# Mutational analysis of a minibinder against ThiS

The starting design was an 85-residue minibinder modelled with two helices and its C-terminal strand against the thiamine biosynthesis protein ThiS from Thermodesulfobacteriota.

Target sequence: MIVKLNGKDAELSGKTTVLGLLESRNLPPESVVVEINMEIIPAENYGSTEINDGDHLEILRFVGGG

Starting design: GGEPLTPAEVRELKEAAFRYGETGSEAAREELRRVLIRFFGEDDGELIVKVFEKAAKRPGASAAEKRRLLSEVIDKMALGKPVRV

Predicted complex (target, then binder):
């Protein structure tokens, strides 16, 4: 399926959840904020939130300087 | 750039975010925006204010659910500066 991830087309293989996407990209759930179609997804819902073809995703990771 | 927020900064940010989540008012939104710009700078602050707007306007969310989400977002932001992945 094809989604918009941070404004760019991204191909995802098969059906996946937000948590599955984060795991596949090595993004720690506790350090990211995820938005799908202008809705912020609570971390408790990452594992139950399915990503659909054509979804618009924004993912921000917060990283410290050291 | 990129330092974690101090406990006092986290507290100030939470207070502003919770007022915005409770009222939805333009005045509360602008106060939150000013706080975010002060902590993160104009570019990162403007990016983050949009996150808070979406969290506060989350459809179907109770006041308690909005508060938990706003607090979660702030705890993540306290880690450092935003990076788009």
């Amino acid at each position: 399926m094809i989604v918009k991830l941070n404004g760019k087309d991204a191909e995802l293989s098969g059906k996946t959840t937000v948590l599955g996407l984060l795991e596949s990209r090595n993004l720690p759930p506790e350090s990211v904020v995820v938005e799908i179609n202008m809705e912020i997804i609570p971390a408790e819902n990452y594992g139950s939130t399915e990503i659909n073809d054509g979804d618009h995703l924004e993912i921000l990771r917060f990283v410290g300087g050291g | 750039g990129g330092e974690p927020l101090t406990p006092a900064e986290v507290r100030e940010l939470k207070e502003a975010a919770f007022r915005y989540g409770e009222t939805g008012s333009e005045a509360a939104r602008e106060e939150l925006r000013r706080v975010l710009i002060r902590f993160f700078g104009e570019d990162d602050g403007e990016l983050i204010v949009k996150v808070f707007e979406k969290a506060a306007k989350r459809p179907g969310a109770s006041a308690a659910e909005k508060r938990r989400l706003l607090s979660e977002v702030i705890d993540k932001m306290a880690l450092g500066k935003p990076v788009r992945v």

From the binder's third helix, Leu47 and Ile48 rested on target Leu60 and Phe62, while Lys54 and the nearby loop residue Arg58 formed salt bridges with target Glu35 and Glu39. The fourth helix lay against target Pro29 to Val33, Pro42 and Ala43, and the C-terminal segment paired with the target strand running from Ile59 to Val63.

All structures and effects on binding were computed, and none was tested experimentally. Each variant was made from, and compared with, the best design so far, termed the incumbent.

## G80W

G80W was predicted to be very harmful. Binder Gly80 sat in a loop, grazing target Phe62, Val63 and Gly64, and the tryptophan variant could not be placed reliably on the target. This turn into the strand probably lacked room for an indole ring, or required a backbone conformation that favors glycine.

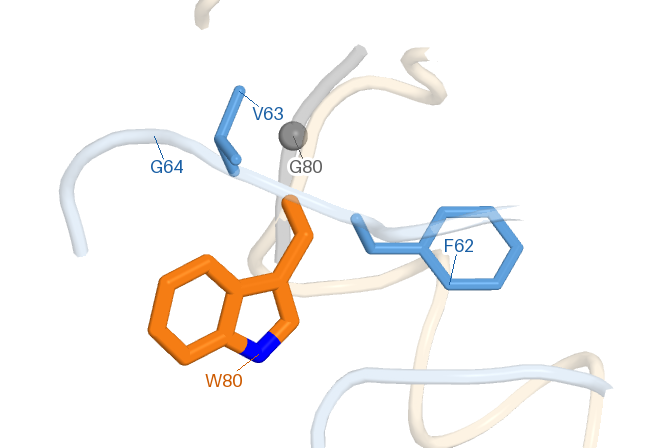
G80W beside target Phe62, Val63 and Gly64, with the old side chain in gray, the new one in orange and target residues in blue. These views use one predicted model apiece and draw its polar contacts as dashes; some don't hold up in repeat predictions, and the text doesn't count them.

## G24L

The modelled interface improved with G24L, and this variant became the incumbent. Neither residue at this binder loop position maintained contact with the target, so the contacts did not explain the gain.

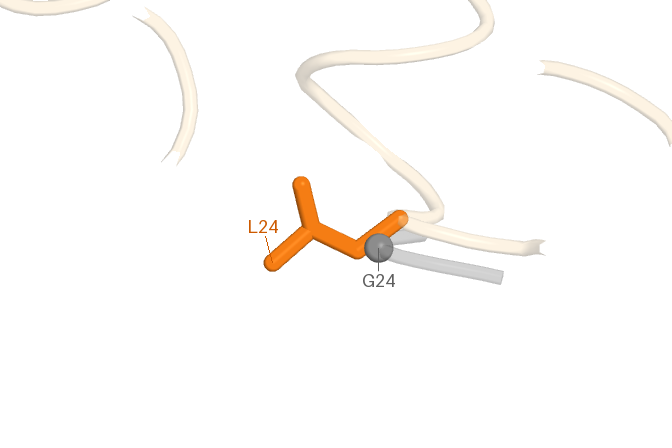
G24L, with no target residue near enough to be drawn.

## K81E

K81E was predicted to be harmless but offered no advantage, and was not retained. Both lysine and glutamate made a main-chain hydrogen bond with target Val63. Because that bond does not involve the side chain, it could plausibly survive a charge reversal.

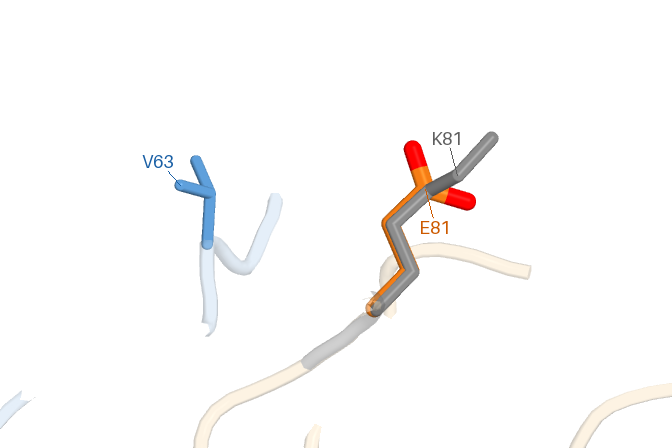
K81E next to target Val63.

## G1P and E72Q

With G1P and E72Q together, the modelled interface deteriorated. Binder residue 1 had no persistent target contact in either form. In the fourth helix, Gln72 kept the packing and backbone hydrogen bond that Glu72 had made with target Ala43, lost the packing on Pro42 and added a hydrogen bond to Glu44. This comparison could not separate the two mutations.

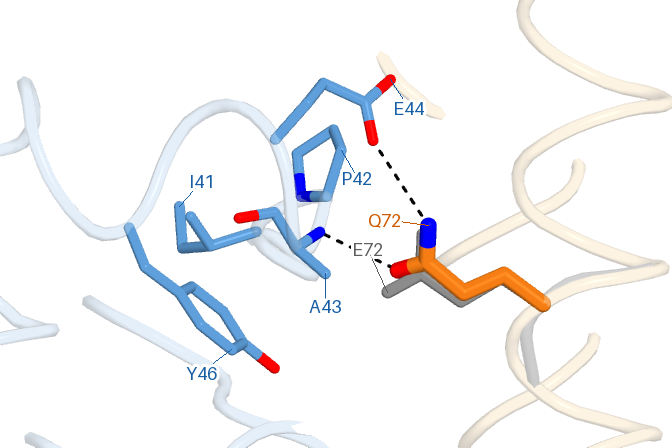
E72Q with target Pro42, Ala43 and Glu44.

## E72Y and R84T

Combining E72Y with R84T was predicted to be severely harmful. In the incumbent, Glu72 lay against target Pro42 and Ala43, and Arg84 formed a salt bridge with target Glu58; the variant had no dependable binding pose. Crowding by the aromatic ring, removal of the charge pair, or both could have been responsible.

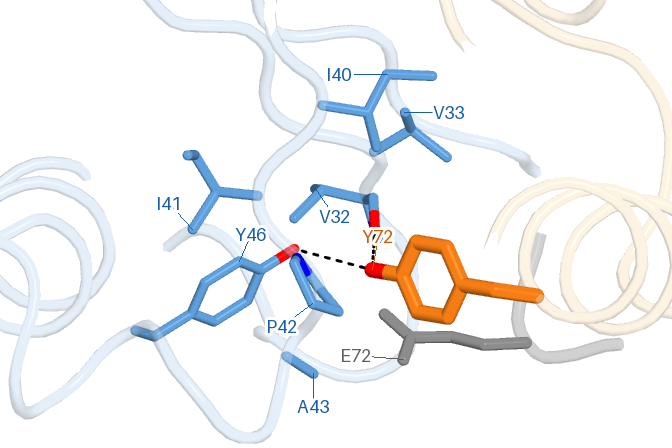
E72Y, from the variant with R84T, near target Pro42, Ala43 and Tyr46.

## E72Y and K81W

The modelled interface deteriorated sharply when E72Y was paired with K81W. No trustworthy pose remained in which to follow binder Glu72's former contacts or Lys81's backbone bond to target Val63. Its presence in both disrupted variants cast suspicion on Tyr72, although it was never examined alone.

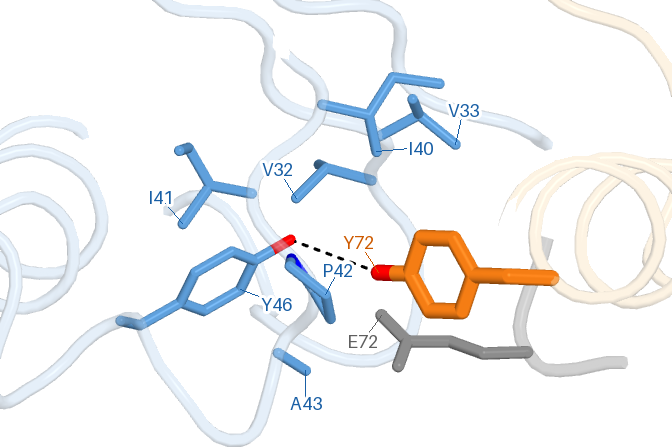
E72Y, from the variant with K81W, near target Pro42, Ala43 and Tyr46.

## M77R

On its own, M77R was predicted to be very harmful. Arginine still lay against target Phe62, as methionine had, and binder Lys76 also reached that ring. However, binder Gly2, Ala55 and Glu72 lost their contacts with target Gly65, Ile40 and Pro42, respectively. A charge in this hydrophobic patch may have unsettled the wider interface.

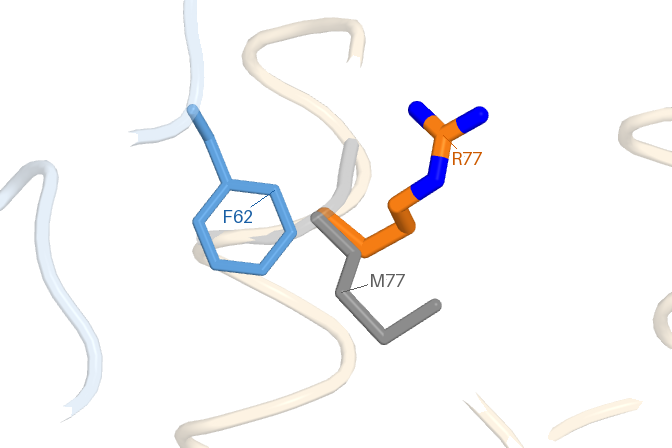
M77R against target Phe62.

## G1S and E9Q

G1S and E9Q were jointly predicted to be helpful, and both joined G24L in the incumbent. Neither binder position, one at the N-terminus and one in the first helix, engaged the target consistently before or after. The benefit had no evident contact explanation and could not be assigned to either mutation.

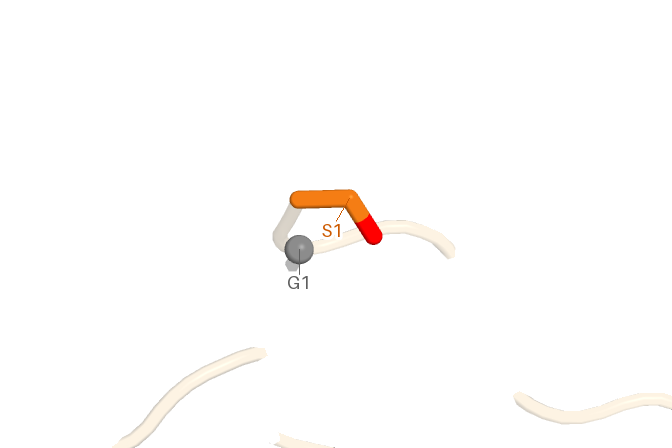
G1S, with no target residue within drawing distance.

## L79F and G80L

Introducing L79F and G80L made the modelled interface deteriorate greatly. Binder Leu79 had touched target Ser31 and Phe62 and made a backbone hydrogen bond with Gly64, whereas Phe79 held no stable contact. Leu80 settled against target Phe62 and Val63, but binder Gly2, Ile48 and Lys76 lost contacts with target Gly65, Phe62 and Val33. Together with G80W, this suggested a need for glycine at position 80, though L79F may have contributed.

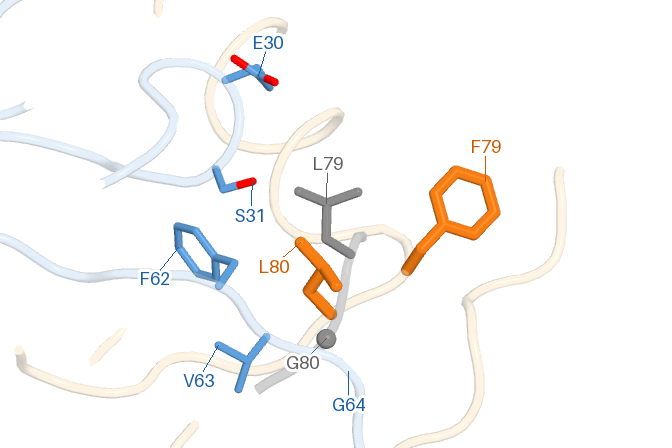
L79F and G80L beside target Ser31, Phe62, Val63 and Gly64.

## I48L

The modelled interface improved with I48L, which was carried forward. Both isomers packed from the third helix onto target Phe62, and a salt bridge between binder Arg68 and target Glu44 disappeared. The contacts alone did not account for the gain; leucine's greater helix propensity or its different fit against the ring might have.

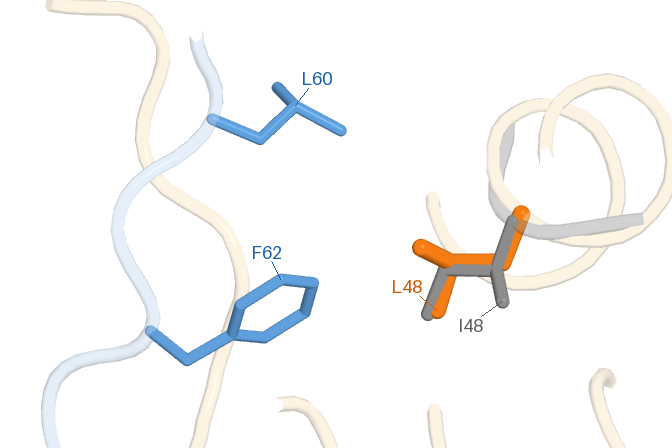
I48L near target Leu60 and Phe62.

## K54V and K76W

The pair K54V and K76W was predicted to be highly harmful. Binder Val54 retained contact with target Ile40 but lost Met38 and the Glu35 salt bridge. Trp76 lay against target Ser31, Val32, Val33 and Phe62, without lysine's hydrogen bonds to Pro29, Val32 and Tyr46. The binder shifted, gaining contacts through Asp44 and Leu47 and losing others through Gly2, Ala55 and Arg58. The new packing apparently could not replace the polar anchors.

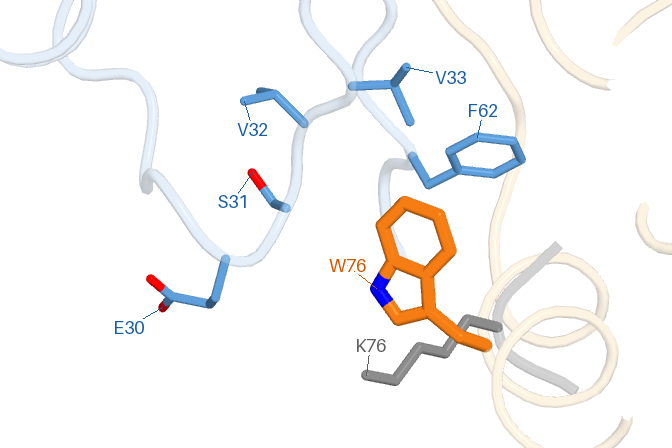
K76W near target Ser31, Val32, Val33 and Phe62, with the old binder superimposed on the new pose.

## E72Q and L79K

E72Q with L79K left the modelled interface about as good as before, and the incumbent stood. Binder Gln72 again exchanged packing on target Pro42 for a hydrogen bond to Glu44. Unlike leucine, Lys79 did not rest on target Phe62, but it kept Ser31, reached Glu30 and made a backbone bond with Gly64. Binder Arg68 also regained its salt bridge, so gains and losses may have balanced.

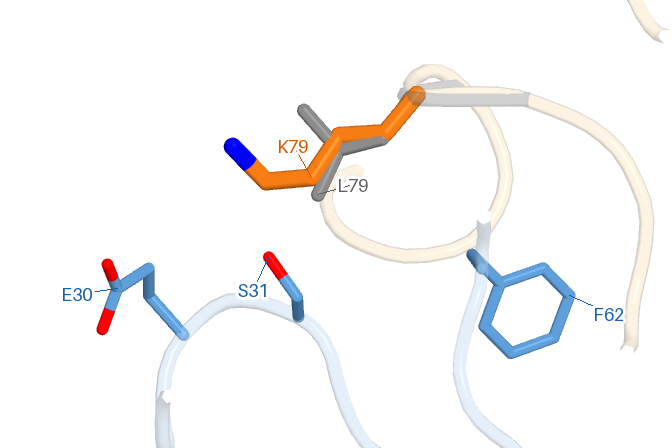
L79K with target Glu30, Ser31 and Phe62.

## S1P and K50E

A large deterioration of the modelled interface followed S1P and K50E. Binder Ser1 had only brushed target Gly65, as Pro1 did Gly66, and position 50 had no lasting contact, so the contacts offered little explanation. Proline at position 1 had now appeared in two unfavorable variants, but added negative charge against an acidic target was another possible cause.

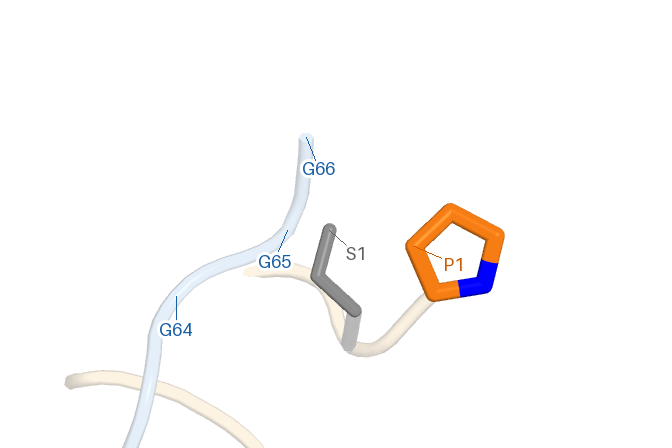
S1P near target Gly64, Gly65 and Gly66.

## P82V

P82V was predicted to be harmful. Valine preserved proline's contact with target Phe62 and added Leu60, while binder Lys76 lost its packing on target Val33. Proline's rigid ring may have mattered more for positioning the binder strand than the added contact did.

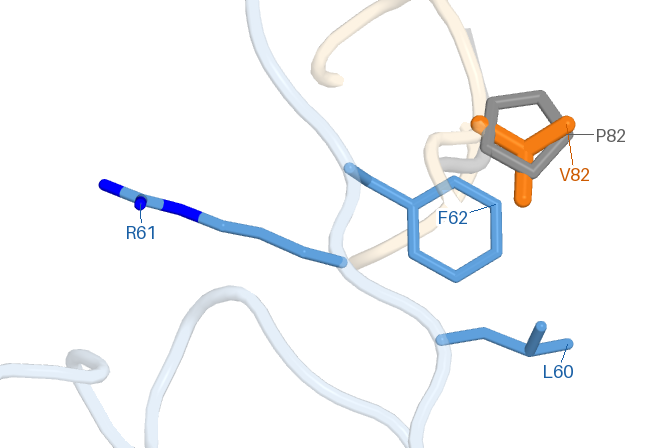
P82V alongside target Leu60, Arg61 and Phe62.

## A55W and V83K

The modelled interface deteriorated markedly with A55W and V83K. Binder Trp55 still touched target Ile40, but neighboring Lys54 and Arg58 lost their contacts with that residue, and Arg58 also left target Pro42. Lys83 kept the backbone bond to target Arg61 without valine's packing on Val63. Crowding around Ile40 or poorer strand packing could each have outweighed the return of the binder's Arg68 salt bridge.

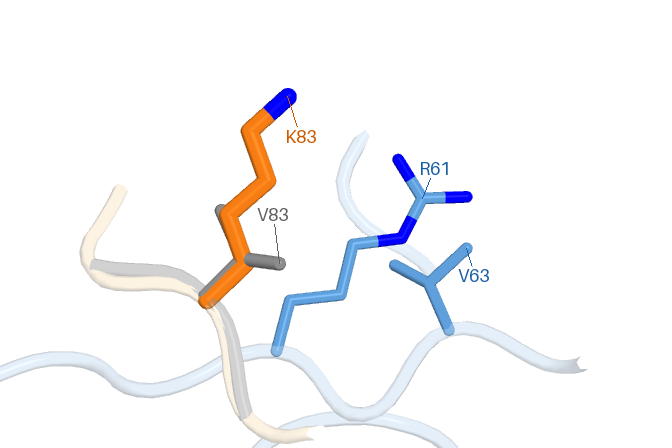
V83K beside target Arg61 and Val63.

## K76N

K76N was predicted to be strongly harmful. Binder Asn76 kept the packing on target Glu30 and the hydrogen bond to the Val32 backbone, but lost the bonds to Pro29 and Tyr46 and the packing on Val32 and Val33. Asparagine was probably too short for a site that used both lysine's aliphatic stem and its terminal amine.

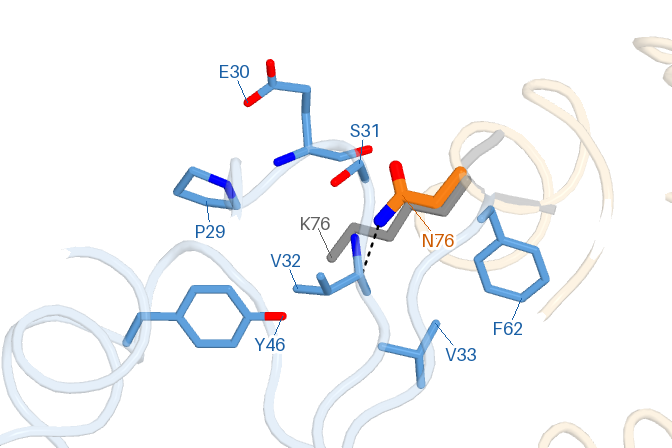
K76N among target Pro29, Glu30, Val32, Val33 and Tyr46.

## The final design and the preferences of ThiS

The best design carried G1S, E9Q, G24L and I48L. Its interface was modelled with confidence and was predicted to be far better than that of the starting design.

Final design: SGEPLTPAQVRELKEAAFRYGETLSEAAREELRRVLIRFFGEDDGELLVKVFEKAAKRPGASAAEKRRLLSEVIDKMALGKPVRV

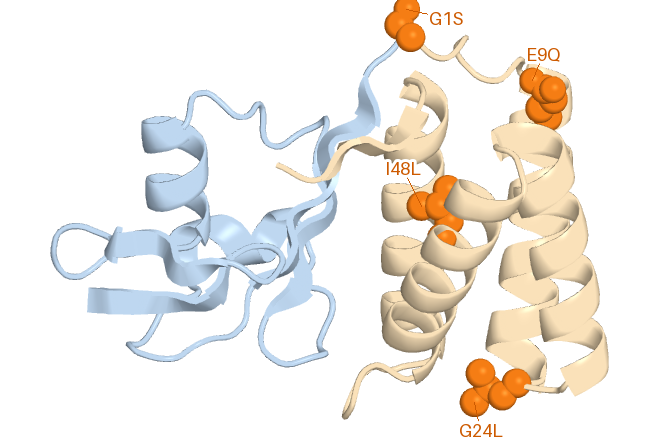
The final complex, with the target in pale blue, the binder in pale orange and side chains that differ from the start as orange spheres.

The predictions favored a binder that surrounded target Phe62 with nonpolar side chains: leucine over isoleucine at binder position 48, methionine over arginine at 77, and proline over valine at 82. Beside this patch, they favored glycine at 80, leading into a strand that paired with the target backbone through residues 81, 83 and 85. Glutamate was tolerated at 81, as was lysine at 79 when accompanied by E72Q.

Among the polar contacts, binder Lys76 had the clearest support, as a long hydrogen-bond donor reaching target Pro29, Val32 and Tyr46. Binder Lys54, Arg58 and Arg84 complemented target Glu35, Glu39 and Glu58, although their individual contributions were not isolated. The predictions argued against bulk at 80, a positive charge at 77 and a shorter side chain at 76. Less certainly, because the evidence came from paired mutations, they also disfavored large aromatic residues at 55, 72 and 76, lysine at 83 and proline at the N-terminus.